Side chains of a nanobody against a conjugal transfer protein

The target is the conjugal transfer protein of Ligilactobacillus aviarius, or possibly one domain of it: MLNNQSRKKGGYSLECTQKYVNPTGIFTYCGVMPEPVREYVDGKYTDRILANKVYVMQDTPDSKQNPICVKVLQPNLQELQFGQKLTFDNLLACEFFSGNRKDVYFKADNLHLKEAK

The starting nanobody, numbered sequentially along its chain, is: QVQLQESGGGLVQPGGSLRLSCSASGSDHIFLLMGWYRQALGKQRELVANIQSDGTANYIDSVKGRFTISRDNAKNMVYLQMNSLKPEDTAVYFCNAVSHRSGRSLSLDAYWGQGTQVTVSS

A model of the two together, with the target as the first chain:
């Protein structure tokens, strides 16, 4: 039986986040150009940017990481270079269940570049 | 349903070449990102190279000029041409493919192959 009441299970929480990533960990930028998230008003996108979607790998000892997409609530994102190390402010995840599928969403308030070398 | 299969690994002398291939079956759409990772014994899995759907390629510094990544979107294939191989390149190489789930979702689907061993023996 499909369970529609549990599709957005867990909400954004530190507990959910820690299942997938260290929220204060170091991440590596994967080189995919960030994708702006634009304001949507009256059926149209405006030119106001609310966030940027950034693709990263978590630096972990166990090497069982997948690329993740983090919606960074930072409209003015500095230029990123492939392989650059970065951290996030208030990185949180939530799980969303739909049938047999689990979606995991990530958001953060800001990102900070770490010096390469 | 999506399955990645690597081929082309093997034993080679230093200075030699290998070409890795990876096919993705069970998908009828183009992946956002495809790439190669490697894991040497006792080390973390590391990104080696990736390539976006538009052909934009990136490499770690230790393989630049020696390795070339390419992809064929029509066949859902990604390749890694490895030239001037060194003992340090010895590792299991894993193919990776990434797509958006349901188009507008921030959630990603990531797929991994089983890995192919590359051994560069002096």
């Amino acid at each position: 039986m499909l369970n529609n009441q549990s599709r957005k299970k867990g909400g954004y929480s530190l507990e959910c986040t820690q299942k997938y990533v260290n929220p204060t960990g170091i991440f590596t930028y994967c080189g995919v150009m960030p994708e702006p998230v634009r304001e949507y008003v009256d059926g149209k996108y405006t030119d106001r940017i609310l966030a940027n979607k950034v693709y990263v790998m978590q630096d972990t000892p166990d090497s069982k990481q997948n690329p993740i997409c983090v919606k960074v609530l930072q409209p003015n994102l500095q230029e990123l270079q492939f392989g650059q190390k970065l951290t996030f402010d208030n990185l949180l995840a939530c799980e969303f269940f739909s049938g047999n599928r689990k979606d995991v969403y990530f958001k953060a308030d800001n990102l900070h570049l770490k010096e390469a070398k | 349903q999506v399955q990645l299969q690597e081929s082309g690994g093997g034993l080679v002398q230093p200075g030699g070449s290998l070409r890795l291939s990876c096919s993705a079956s069970g998908s009828d759409h183009i992946f956002l990102l495809m790439g190669w990772y490697r894991q040497a014994l006792g080390k973390q899995r590391e990104l080696v190279a990736n390539i976006q759907s538009d052909g934009t390629a990136n490499y770690i510094d230790s393989v630049k000029g020696r390795f070339t990544i390419s992809r064929d979107n029509a066949k859902n294939m990604v390749y890694l041409q490895m030239n001037s191989l060194k003992p340090e390149d010895t590792a299991v190489y894993f193919c990776n493919a990434v797509s958006h789930r349901s188009g507008r979702s921030l959630s990603l689907d990531a797929y991994w192959g089983q890995g192919t061993q590359v051994t560069v023996s002096s």

Every structure and effect described here is computed rather than measured.

Would the binder be predicted to bind better or worse after changing Asn58 to Leu in CDR2? Worse, apparently. Both side chains rest against the target's Phe82, so the greasier leucine finds no new partner, while the binder's Gln52 loses its contact with target Val32. The starting design remains the running best.

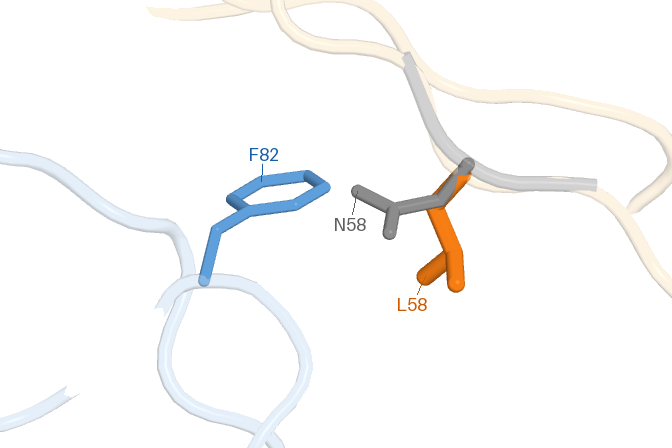
Asn58 to Leu beside target Phe82, with the old binder laid onto the new pose; in close-ups the old side chain is gray, the new one orange and the target blue. Each close-up shows one of several predicted models, with close polar atoms joined by dashes; the text follows the consensus of the predictions, so the two can differ.

How do Asn50 to Phe, Val98 to Ser, Ser107 to Lys and Ala110 to Tyr together affect recognition of the target? Predicted recognition suffers badly. In the running best, Asn50 and Ser107 hydrogen-bond to the target backbone at Cys30 and Val104, while Val98 and Ala110 lie against target Pro67 and Asn66. The candidate cannot be placed reliably, so no single replacement can be blamed, and all are dropped.

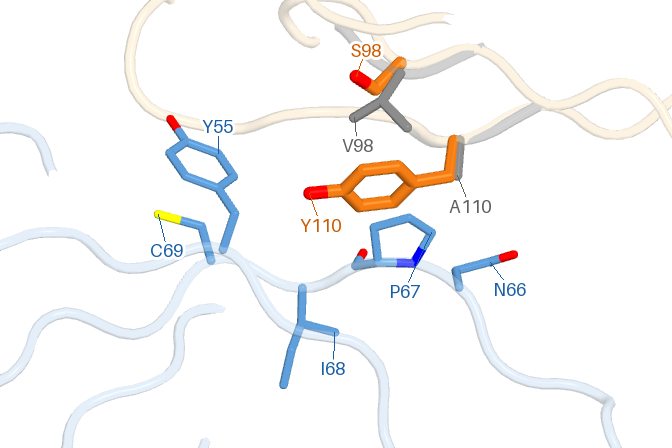
Ala110 to Tyr and Val98 to Ser, laid onto the earlier pose near target Asn66 and Pro67.

Does Leu106 to Phe, in CDR3, confer improved recognition? No; predicted recognition is essentially unaffected. The ring touches the same target residues as the leucine, Lys53 and Tyr105. Extra bulk seems to bring little without new partners, and the running best keeps Leu106.

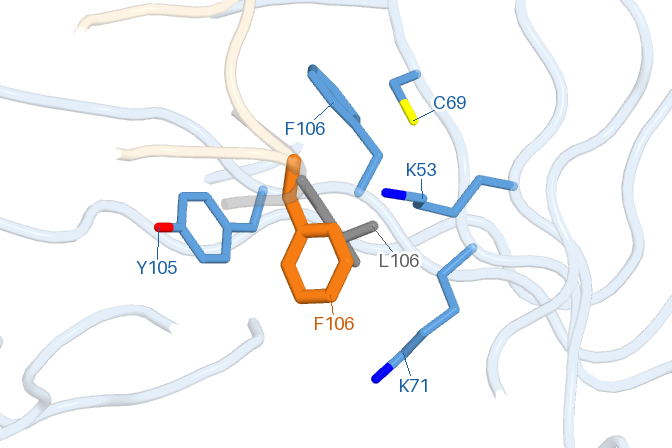
Leu106 to Phe near target Lys53 and Tyr105.

Claim: a candidate with Leu32 to Ile, Asn50 to Trp, Asn58 to Tyr and Leu108 to Ile binds about as well as the running best. True or false? False; it is predicted to bind worse. The original leucines both meet target Tyr55, and Leu108 also meets Ile68 and Cys69. Tryptophan cannot reproduce the small amide with which Asn50 bonds to the target backbone, and tyrosine adds bulk by target Phe82. With no dependable pose the cause stays open, and nothing is kept.

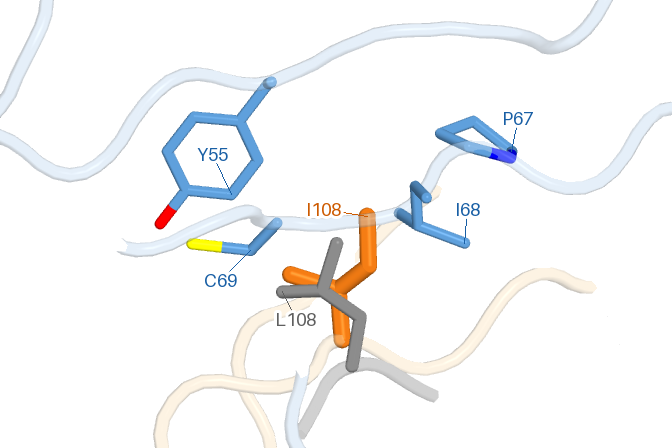
Leu108 to Ile near target Tyr55, Pro67, Ile68 and Cys69.

Is binding expected to be better or worse after Leu108 to Tyr in CDR3? Worse. The tyrosine adds a hydrogen bond to target Tyr55 and still touches Cys69, but gives up leucine's contact with Ile68. Next door, the binder's Ser107 loses its bond to the backbone of target Val104. A rigid ring may suit this hydrophobic spot less well than an aliphatic chain, so Leu108 stays.

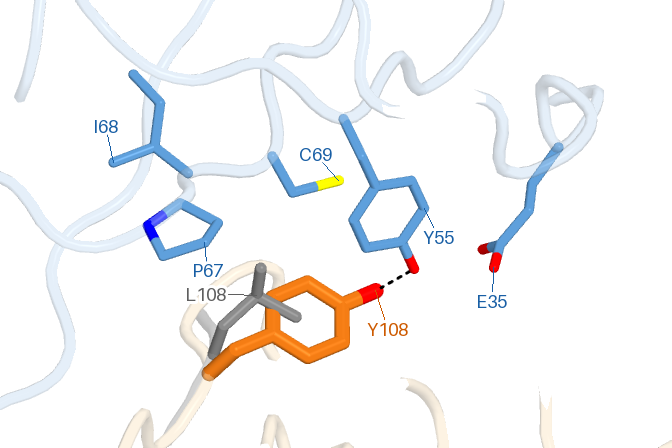
Leu108 to Tyr among target Tyr55, Ile68 and Cys69.

What is the effect of Leu106 to Met on how well the binder recognises the target? Predicted recognition improves. Methionine keeps the contacts with target Lys53 and Tyr105 and also reaches Cys69, Val70 and Lys71, although the binder's framework Gln44 leaves target Pro61. A flexible, unbranched chain plausibly follows this surface where leucine and phenylalanine cannot. This candidate becomes the running best.

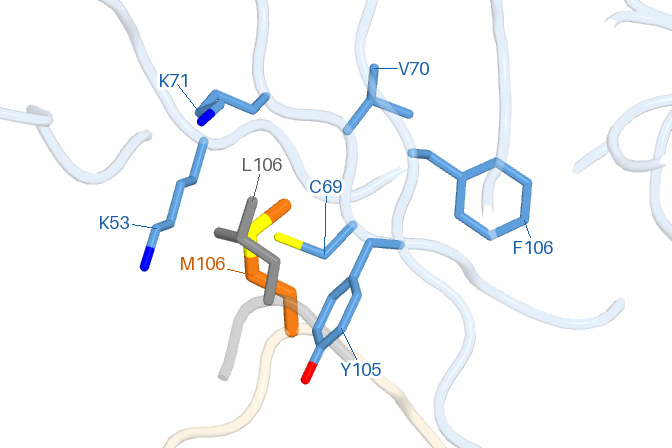
Leu106 to Met among target Lys53, Cys69, Val70, Lys71 and Tyr105.

Do Ser102 to Arg, Ser107 to Thr and Ala110 to Ser, all in CDR3, improve recognition? No, it is predicted to worsen. Thr107 keeps the bond to target Val104 and adds one to Asp103, while position 110 shifts from target Asn66 to Pro67. Arg102 finds no lasting partner, the binder's Arg104 now sits near target Arg101, and the binder's own Arg101 loses its bond to the backbone of target Lys102. Repulsion between positive charges may contribute. The running best is unchanged.

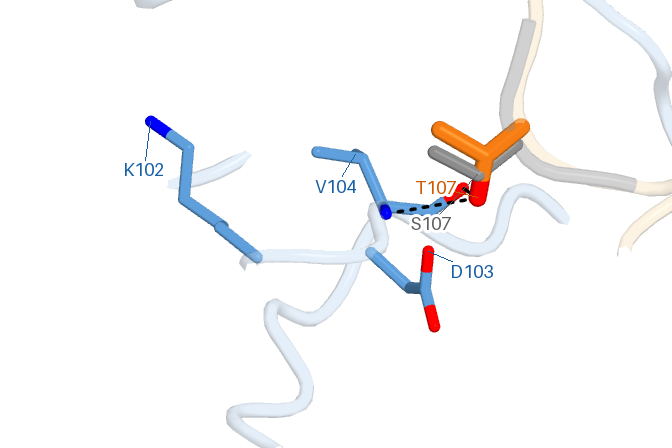
Ser107 to Thr beside target Lys102, Asp103 and Val104.

Claim: Ser99 to Gln, Ser102 to Gly, Arg104 to Ser and Ser107 to Thr leave binding about the same. True or false? False; the candidate is predicted to bind better. Positions 99 and 104 have no stable target contact before or after, and 102 only grazes target Arg101. Thr107 keeps the bond to target Val104 but stops resting on Asp103, which now hydrogen-bonds to the binder's Ser105; Met106 loses target Lys71. Removing an arginine near the target's Arg101 and Lys102 may help, though no replacement is tested alone. All four enter the running best.

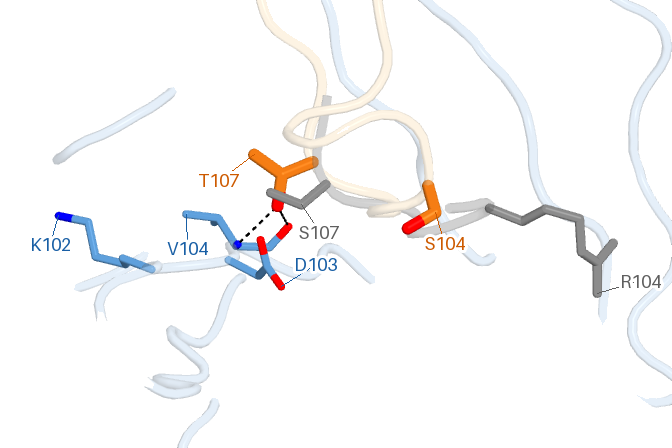
Ser107 to Thr and Arg104 to Ser near target Lys102, Asp103 and Val104.

Would the binder bind better or worse after Leu33 to Glu, Asn58 to Thr and Tyr59 to Phe? Far worse, by the prediction. Leu33, in CDR1, lies against target Cys30 and Val32, while Asn58 rests on Phe82 and Tyr59 only brushes it. Burying a carboxylate against nonpolar side chains is usually costly, but the candidate has no trustworthy pose to confirm that explanation. It is set aside.

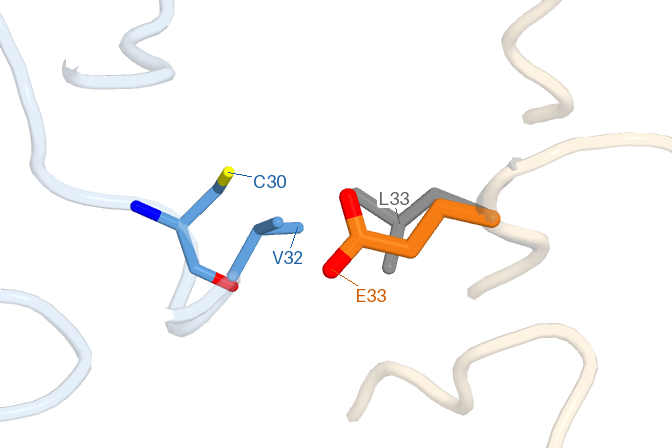
Leu33 to Glu, laid onto the earlier pose beside target Cys30 and Val32.

How do Asn58 to Asp, Tyr59 to Trp and Val98 to Phe affect recognition? Predicted recognition suffers. Each keeps its old target partner: Phe82 for 58 and, faintly, 59, and Pro67 for 98. The binder's Ile60 and Ala110 gain contacts, while its Tyr37 and Gln52 lose target Gln65 and Val32. These exchanges do not clearly explain the decline, and the running best stands.

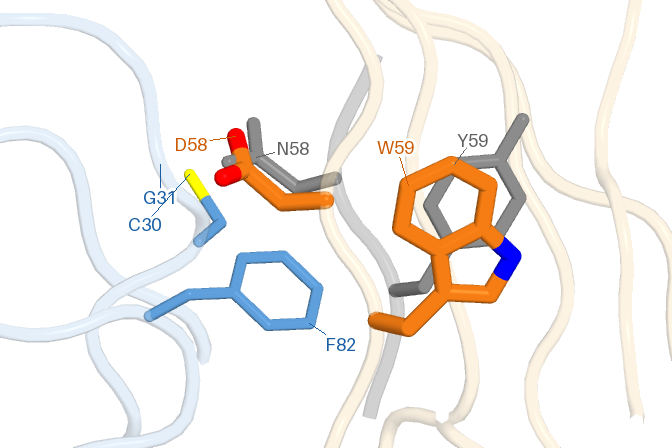
Asn58 to Asp and Tyr59 to Trp near target Cys30, Gly31 and Phe82.

Does Asn58 to Arg confer improved recognition? No, predicted recognition worsens. Arginine still meets target Phe82, and it adds both packing and a backbone hydrogen bond at Gly31. The contacts therefore do not account for the result. Since leucine also does worse here, a small neutral amide may simply fit best, and Asn58 stays.

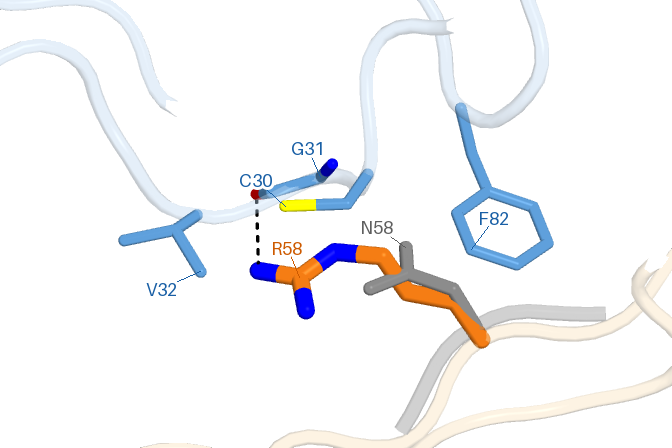
Asn58 to Arg beside target Gly31 and Phe82.

Claim: a candidate with Leu33 to Phe, Asn58 to Asp, Val98 to Leu and Gly102 to Ser matches the running best. True or false? False; it is predicted to bind far worse. Position 33 trades target Cys30 and Val32 for Tyr55. Asp58 adds target Val32, Leu98 stays on Pro67, and the backbone of Ser102 bonds to target Arg101. However, the binder's Ser105 loses its bond to target Asp103, and Leu108 leaves Pro67. Larger side chains may be nudging the interface out of register. None is carried forward.

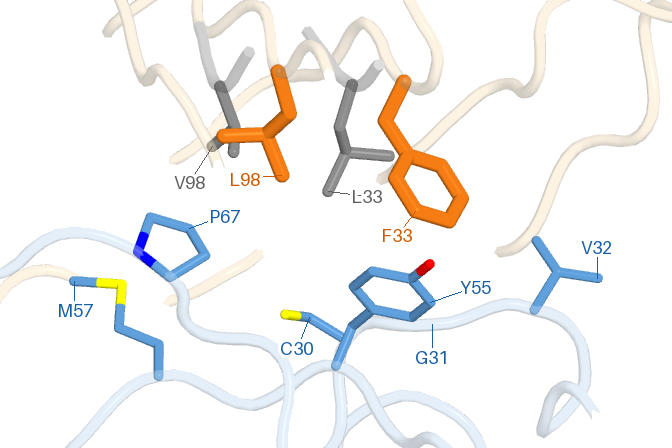
Leu33 to Phe and Val98 to Leu near target Cys30, Val32, Tyr55 and Pro67.

Would binding be better or worse after Leu33 to Phe, Leu108 to Met, Asp109 to Glu and Ala110 to Leu? It is expected to be much worse. Phe33 and Leu110 keep their old partners and both reach target Met57. Met108 retains leucine's packing and pairs its backbone with target Pro67, while 109 stays out of contact. The binder's Ser104 gains hydrogen bonds, but its Arg101 and Ser105 lose theirs to target Lys102 and Asp103. Crowding near Met57 is possible, though the contacts give no clear cause. The running best holds.

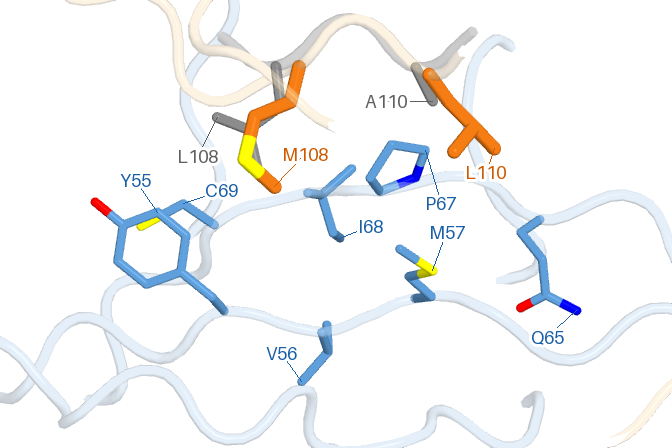
Leu108 to Met and Ala110 to Leu near target Tyr55, Met57, Pro67 and Ile68.

What do His100 to Tyr, Gly102 to Glu, Met106 to Trp and Thr107 to Asp do to recognition? Predicted recognition suffers greatly. Tyr100 only skims target Tyr55, where histidine packs properly, and Glu102 has no stable partner. Trp106 keeps target Tyr105 but loses methionine's reach to Lys53 and Cys69. Asp107 still bonds to target Val104, but places a negative charge beside Asp103. Lost packing and repulsion probably both count, and the candidate is dropped.

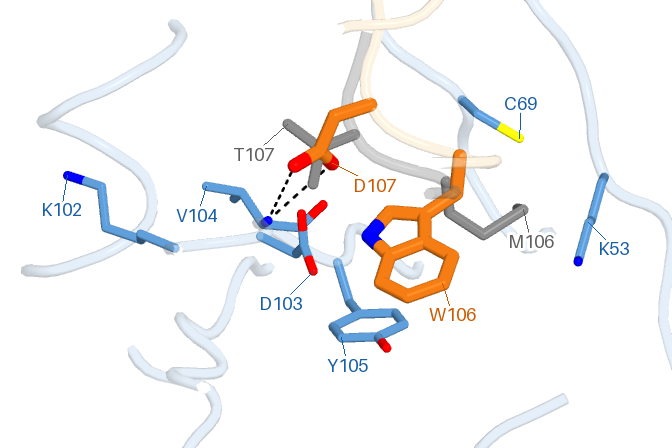
Met106 to Trp and Thr107 to Asp near target Lys53, Cys69, Asp103 and Tyr105.

Do Asn50 to Val, Asn58 to Gln and Tyr59 to Asn, all in CDR2, improve recognition? No, it is predicted to worsen sharply. All three positions keep their contact with target Phe82, still faint for 59. But valine's side chain cannot make Asn50's hydrogen bond to the backbone of target Cys30, and the binder's Leu33 also loses that residue. Losing this anchor is a plausible cause, though not an isolated one. The running best is retained.

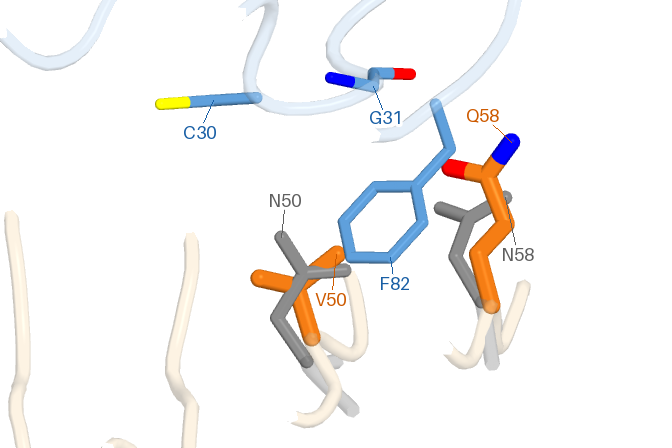
Asn58 to Gln and Asn50 to Val near target Cys30, Gly31 and Phe82.

Claim: Asn58 to Ser, Ser105 to Asp, Thr107 to Leu and Asp109 to Glu make little difference to binding. True or false? False; predicted binding is far worse. Ser58 stays on target Phe82, and 109 remains without a partner. Position 105 exchanges its hydrogen bond to target Asp103 for a salt bridge with Lys53. Leu107 gives up threonine's bond to the backbone of target Val104 and hardly touches that residue. The salt bridge apparently cannot repay these losses, and nothing is kept.

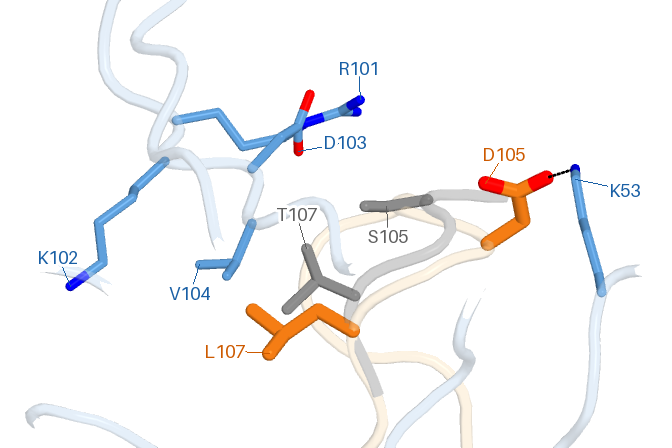
Ser105 to Asp and Thr107 to Leu near target Lys53, Asp103 and Val104.

Would the binder be predicted to bind better or worse after Leu32 to Phe, Gln52 to Ser and Thr107 to Ile? Better. Phe32 keeps target Tyr55 and adds Val32, while Ser52 gives up glutamine's contact with Val32 and its bond to the backbone of Gly31. Ile107 exchanges threonine's hydrogen bond for packing against target Tyr20, Asn66, Ile68, Val104 and Phe106. The binder's Ser104 takes over from Ser105 in bonding to target Asp103. Filling this largely hydrophobic pocket is a likely source of the gain, although the three replacements are only tested together. All join the running best.

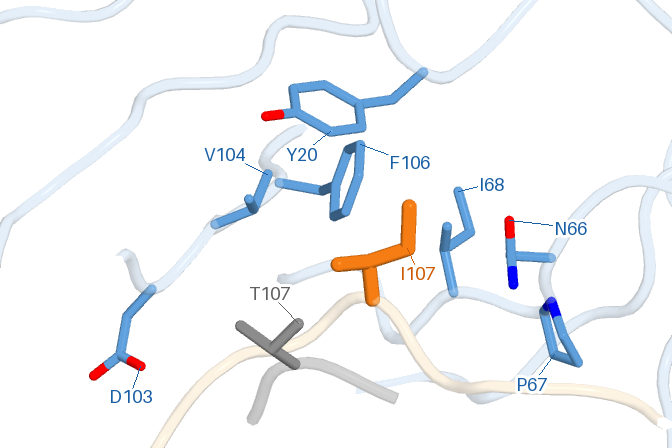
Thr107 to Ile among target Tyr20, Asn66, Ile68, Val104 and Phe106.

That candidate is the best overall, with a confidently modelled interface and far better predicted binding than the start. It carries Leu32 to Phe, Gln52 to Ser, Ser99 to Gln, Ser102 to Gly, Arg104 to Ser, Leu106 to Met and Ser107 to Ile: QVQLQESGGGLVQPGGSLRLSCSASGSDHIFFLMGWYRQALGKQRELVANISSDGTANYIDSVKGRFTISRDNAKNMVYLQMNSLKPEDTAVYFCNAVQHRGGSSMILDAYWGQGTQVTVSS

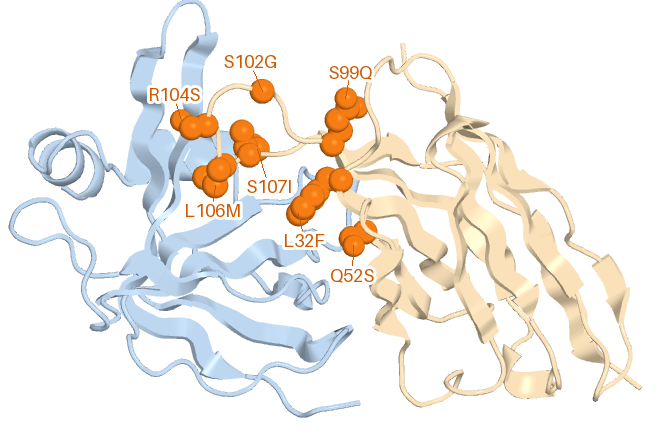
The final complex, with the target pale blue, the binder pale orange and the side chains that differ from the start as orange spheres.

The predictions favor a CDR3 that lies along the target's strands, pairing the backbone of Met106 with target Cys69 and Val104, and that of Leu108 with Pro67. They favor flexible methionine at 106, the only replacement that helps when tested alone, and leucine at 108 against target Tyr55 and Ile68. At 107, isoleucine fills the pocket by target Tyr20 and Phe106; shape seems to matter, since leucine in another candidate does not reach it. Small, neutral serines at 104 and 105 suit the region around target Asp103.

Elsewhere, the favored binder covers target Val32 and Tyr55 with Phe32, Leu33 and His100, and keeps the compact Val98 and Ala110 on target Pro67. Asn50 bonds to the backbone of target Cys30 and joins Leu47, Asn58 and Ile60 around Phe82. The predictions disfavor leucine or arginine at 58 and tyrosine at 108. Less certainly, because the evidence comes from combined replacements, they argue against losing Asn50, enlarging 33, 98 or 110, and placing charged side chains at 33, 102, 105 or 107.